The starting design was a nanobody that sat against an EVE domain protein from Marine Group I, using its framework as well as its three CDR loops. The structures and binding effects described here were all computed, and none was measured.

The target sequence: MAAKTKNHYILVGDRKTWNISLREHVWGFSEKTKGFWTNCQIGDLVAFYVTSPMKKIIGFGIIDQKFENDDLLWTDEKLQKSAIWKYRINLKILHVQNNWRKGISPPKEIILNQGRKKFLLLCFIL

The starting nanobody: QVQLQESGGGLVQPGGSLRLSCAASGTDFSSNSMGWYRQAPGKERELVASIIATGVAYYAESVEGRFTISRDNVKNTLYLQMNSLKPEDTAMYYCRDFYTRSWGQGTQVTVSS

Residues are numbered sequentially along each chain, not by an antibody scheme. Glu24, in a target helix, formed a hydrogen bond with framework Tyr37 and a salt bridge with CDR3 Arg96. Framework Leu47 rested on target Arg23, and framework Glu44 paired with target Lys78. CDR2 lay over target Ile93, Leu94 and Val96, while CDR3 reached the target strands carrying Asp64, Gln65 and Asn90. Each trial changed the baseline, meaning the best nanobody so far, and was compared with it.

Trial 1 combined Tyr58Phe in CDR2 with Tyr99Arg in CDR3, and predicted affinity decreased. Phe58 kept target Val96 and added Leu22 and Arg23. Arg99 preserved a backbone hydrogen bond to target Gln65 but lost the tyrosine's packing there and on Asp64. That loss may have outweighed the gains, though either change could have been responsible.

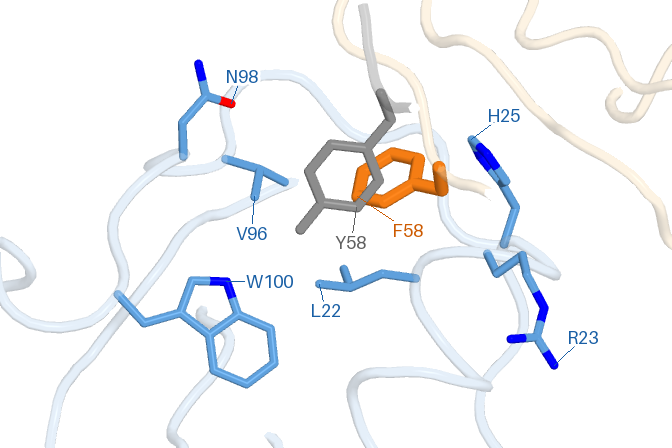
Tyr58Phe near target Leu22, Arg23 and Val96, with the old side chain gray, the new one orange and target residues blue. The close-ups each come from a single predicted structure, whose polar contacts are dashed; some don't hold up in repeat predictions, and the text doesn't count them.

Trial 2 made Arg101Gln in CDR3, and predicted affinity was far lower. The arginine had hydrogen-bonded to target Asn90 and the backbone of Glu24. The variant could not be placed reliably, perhaps because the shorter, neutral glutamine could not span those sites.

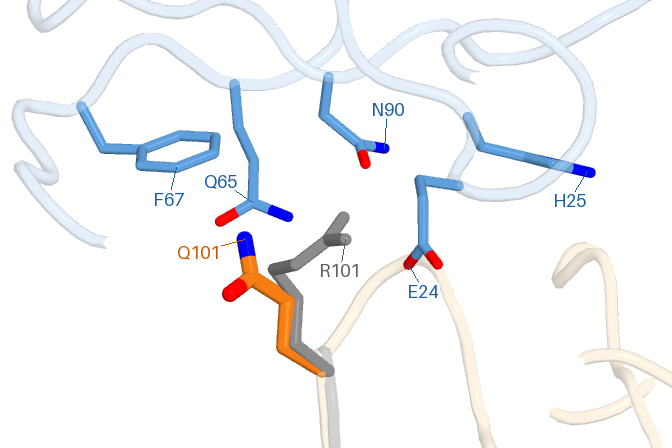
Arg101Gln laid onto the baseline pose, near target Glu24 and Asn90.

In trial 3, Phe98Tyr in CDR3 increased predicted affinity. The ring still lay against target Glu24 and His25, and the residue now hydrogen-bonded to the backbone of target Arg23. The added hydroxyl apparently found a polar partner at no cost in packing. Tyr98 entered the baseline.

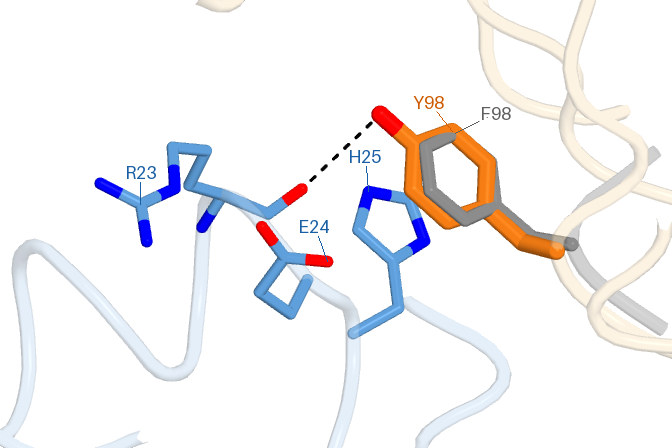
Phe98Tyr beside target Arg23, Glu24 and His25.

Trial 4 paired Ser50Gln in CDR2 with Tyr98Gln, and predicted affinity decreased sharply. Ser50 had only grazed target His25, whereas Tyr98 had supplied both packing and a hydrogen bond. No dependable pose emerged, and either crowding at position 50 or loss of the ring was a plausible cause.

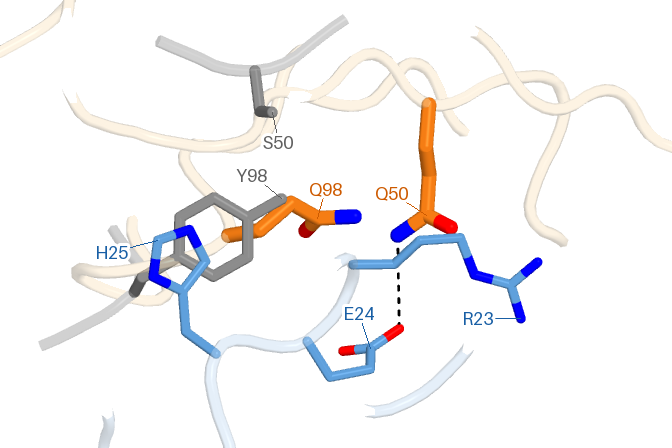
Tyr98Gln and Ser50Gln near target Arg23, Glu24 and His25.

Trial 5 joined Tyr98Gln to Ile52Leu in CDR2, with far lower predicted affinity. Ile52 had rested on target Ile93, and the variant's placement was uncertain. Suspicion fell on the recurring glutamine, which can hydrogen-bond but lacks an aromatic face, although it was never tested alone.

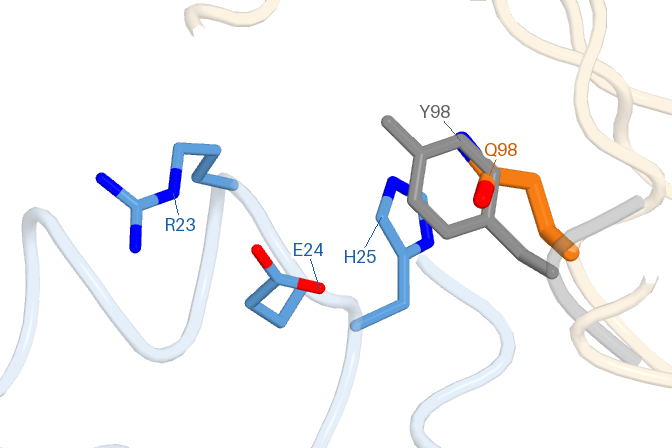
Tyr98Gln beside target Arg23, Glu24 and His25.

With Val56Thr in CDR2 and Tyr98Phe, trial 6 lowered predicted affinity. Neither residue at position 56 made lasting contact. Phe98 kept the packing but lost the bond to the target's Arg23 backbone, which supported the hydroxyl's value.

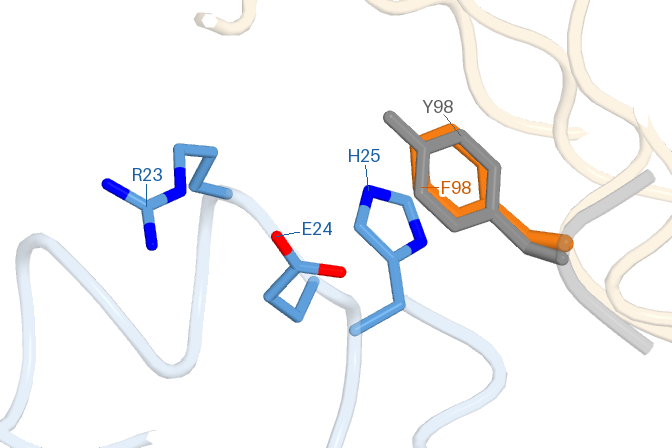
Tyr98Phe beside target Arg23, Glu24 and His25.

Trial 7 brought Thr54Ser in CDR2 together with Tyr99Lys, and predicted affinity was higher. Position 54 had no steady partner before or after. Lys99 lay against target Asp64 but gave up the tyrosine's contacts with Gln65. A positive charge near the aspartate may have helped, but no salt bridge appeared, and arginine here had been part of a losing pair. Both changes were carried forward, their separate effects unknown.

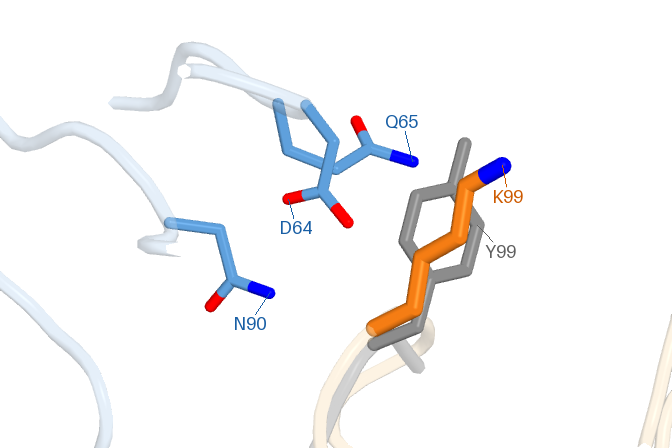
Tyr99Lys near target Asp64, Gln65 and Asn90.

Trial 8 tested Tyr58Leu alone, and predicted affinity decreased. Tyrosine had leaned on target Val96, while the smaller leucine merely brushed target Asn98, suggesting a loss of useful nonpolar contact.

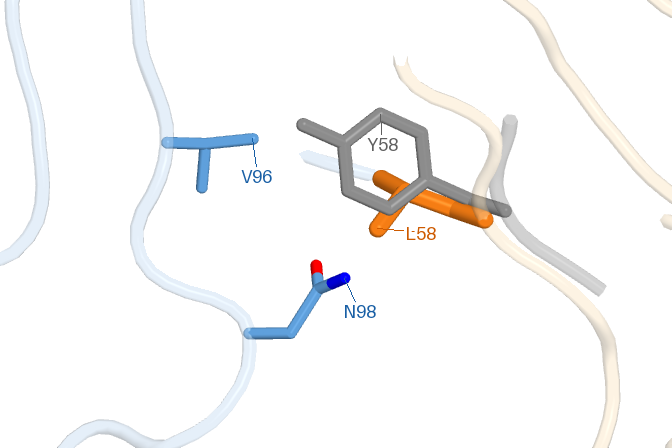
Tyr58Leu near target Val96 and Asn98.

Trial 9 tested Tyr58Phe alone, and predicted affinity was much lower. The ring's contacts spread from target Val96 to include Leu22, Arg23 and Ile93, and binder Ser33 and Ser50 gained hydrogen bonds. However, binder Tyr37 lost a bond to the target's Arg23 backbone, and Arg96 lost its salt bridge to target Glu24. The extra contacts seemed a poor trade for that grip on the helix.

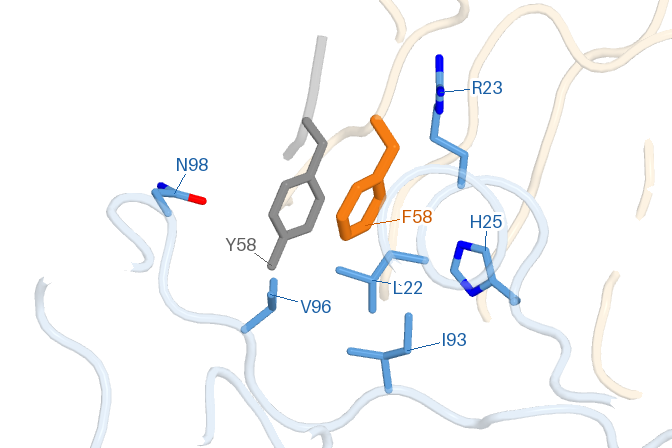
Tyr58Phe among target Leu22, Arg23, Ile93 and Val96.

In trial 10, Arg101Lys greatly decreased predicted affinity. In this baseline, arginine lay on target Phe67 and hydrogen-bonded to Asn90. Lysine kept the charge yet gave no trustworthy pose, so arginine's flat, hydrogen-bonding guanidinium group probably mattered.

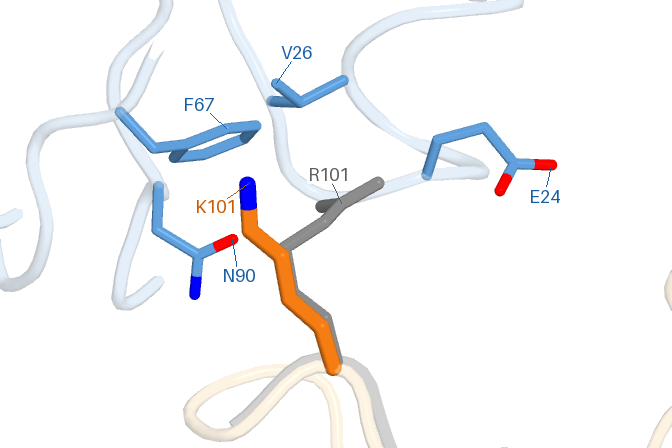
Arg101Lys laid onto the baseline pose, near target Phe67 and Asn90.

Trial 11 combined Ser33Asn in CDR1 with Lys99Ser, and predicted affinity was far lower. Asn33 pressed on target His25, which serine had only skimmed, and bonded to the backbone of Ile93. Ser99 scarcely reached target Asp64. The nanobody shifted, losing the same Tyr37 and Arg96 interactions as in trial 9, along with Tyr98's packing on target Glu24. Local gains again appeared to come at the helix's expense.

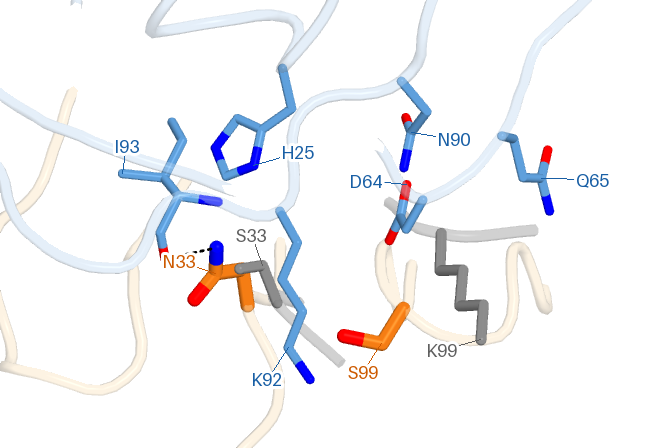
Lys99Ser and Ser33Asn near target His25, Asp64 and Ile93.

Tyr98His, in trial 12, decreased predicted affinity steeply, and no reliable pose was found. Tyr98 had engaged target Arg23, Glu24 and His25, with its own backbone bonded to Asn90. Histidine's smaller ring presumably could not match that reach.

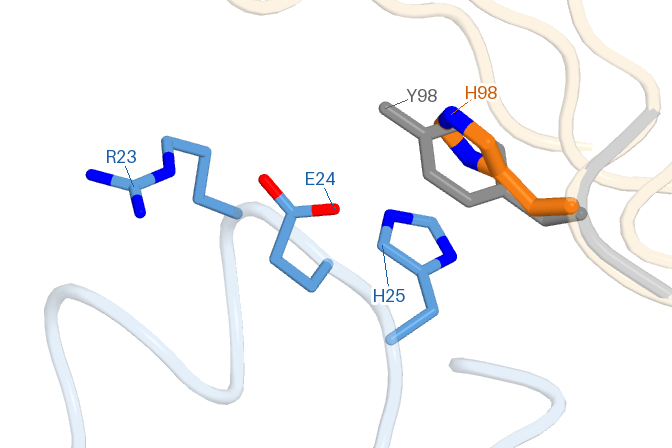
Tyr98His laid onto the baseline pose, beside target Arg23, Glu24 and His25.

Trial 13 paired Ala53Ser in CDR2 with Tyr58Leu, giving much lower predicted affinity. Position 58 exchanged packing on target Val96 for glancing contact with Leu22 and Arg23, and binder Tyr37 lost its bond to the Arg23 backbone. The drop exceeded that of Tyr58Leu alone, implicating Ser53, although position 53 never held a steady contact.

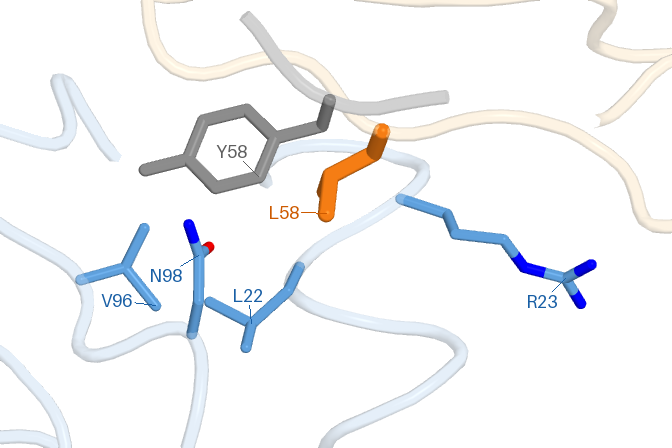
Tyr58Leu near target Leu22, Arg23, Val96 and Asn98.

Trial 14 made Arg101Glu, and predicted affinity decreased greatly. The variant could not be positioned with confidence. Glutamate likely forfeited arginine's contacts with target Phe67 and Asn90, and may have been repelled by target Glu24.

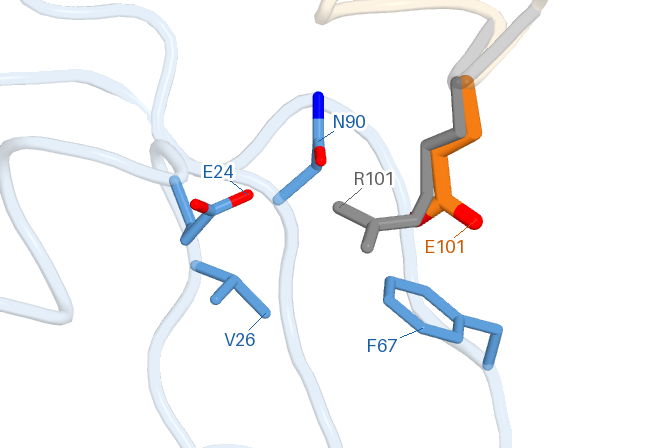
Arg101Glu laid onto the baseline pose, near target Glu24, Phe67 and Asn90.

Trial 15 combined Tyr58Leu with Lys99Ser, and predicted affinity increased. Ser99 hydrogen-bonded to target Asp64, where lysine had only packed. Leu58 left target Val96 and just grazed Leu22 and Arg23, but the backbone of binder Ala57 bonded to target Asn98, and Arg101 gained packing on target Gln65. Since Leu58 alone had been unfavorable, serine evidently helped in this setting, plausibly because its hydroxyl suited the carboxylate. It had made no such bond in trial 11's shifted pose. Both changes joined the baseline.

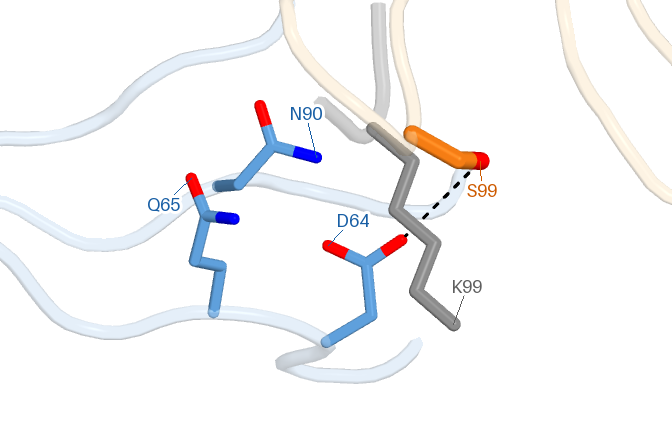
Lys99Ser near target Asp64, Gln65 and Asn90.

In trial 16, Ser31Phe in CDR1 lowered predicted affinity. Both residues made only marginal contact with target Lys92, so the contacts did not explain the decrease.

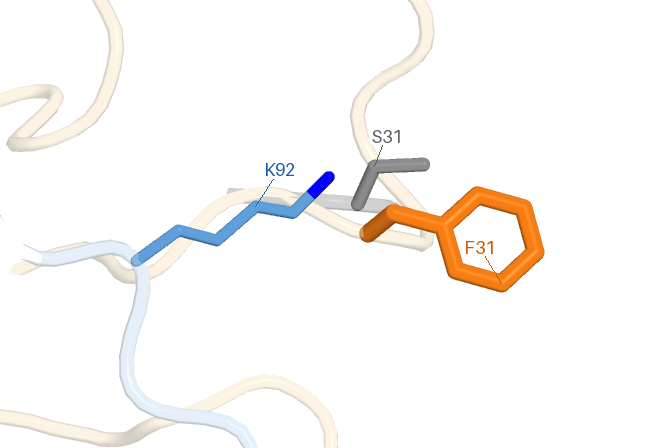
Ser31Phe near target Lys92.

Trial 17 put Ser31Phe together with Ala53Ser, and predicted affinity was far lower. Position 31 still only brushed target Lys92, and position 53 remained without a stable partner. Ser53 again deepened a loss, possibly by altering the shape of CDR2.

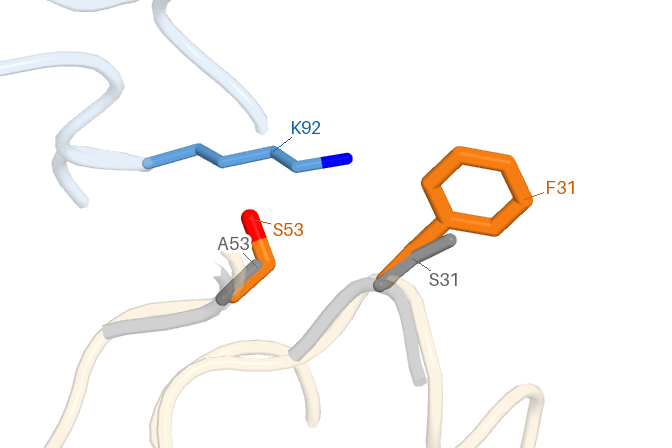
Ser31Phe and Ala53Ser, shown with target Lys92.

Trial 18 restored two starting residues through Tyr98Phe and Ser99Tyr, and predicted affinity decreased sharply. The changes removed the side chains bonded to target Asp64 and the Arg23 backbone, and no convincing pose remained. Either loss could have contributed.

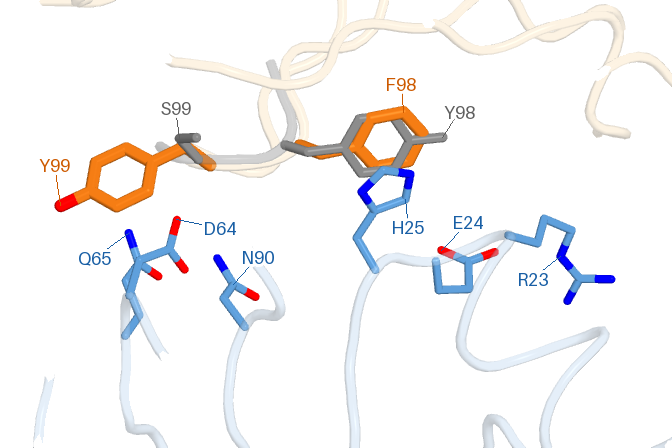
Tyr98Phe and Ser99Tyr near target Arg23, Glu24, His25 and Asp64.

The best design was therefore that of trial 15, carrying Thr54Ser, Tyr58Leu, Phe98Tyr and Tyr99Ser relative to the start. Its predicted affinity was far higher than the starting nanobody's, and its interface was modelled with moderate confidence.

Its sequence: QVQLQESGGGLVQPGGSLRLSCAASGTDFSSNSMGWYRQAPGKERELVASIIASGVALYAESVEGRFTISRDNVKNTLYLQMNSLKPEDTAMYYCRDYSTRSWGQGTQVTVSS

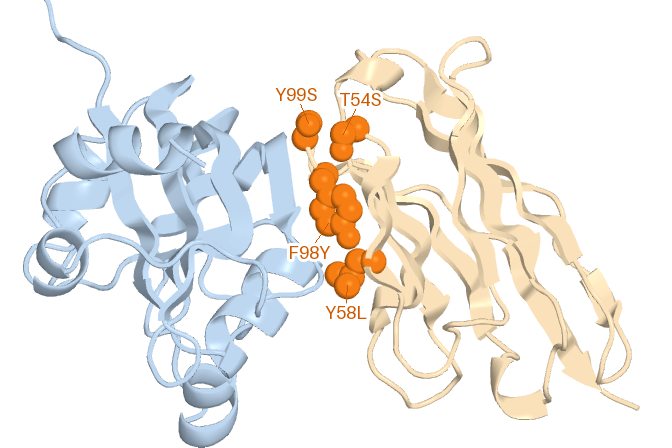
The whole final complex, with the target pale blue, the binder pale orange and side chains that differ from the start as orange spheres.

The predictions favored a binder that held the target helix at Arg23 and Glu24, using Tyr37 for hydrogen bonds, Arg96 for a salt bridge and Tyr98 for both its ring and its hydroxyl. Binder Glu44 added a charge pair, with Leu47 and Ile52 providing nonpolar packing. Against the target strands, the predictions favored arginine at binder position 101 and, alongside Leu58, a small hydrogen-bonding serine at 99. They argued against glutamine, lysine or glutamate at 101, replacing Tyr98, phenylalanine at 31 or 58, and serine at 53. They also warned against winning new contacts by loosening the hold on the helix.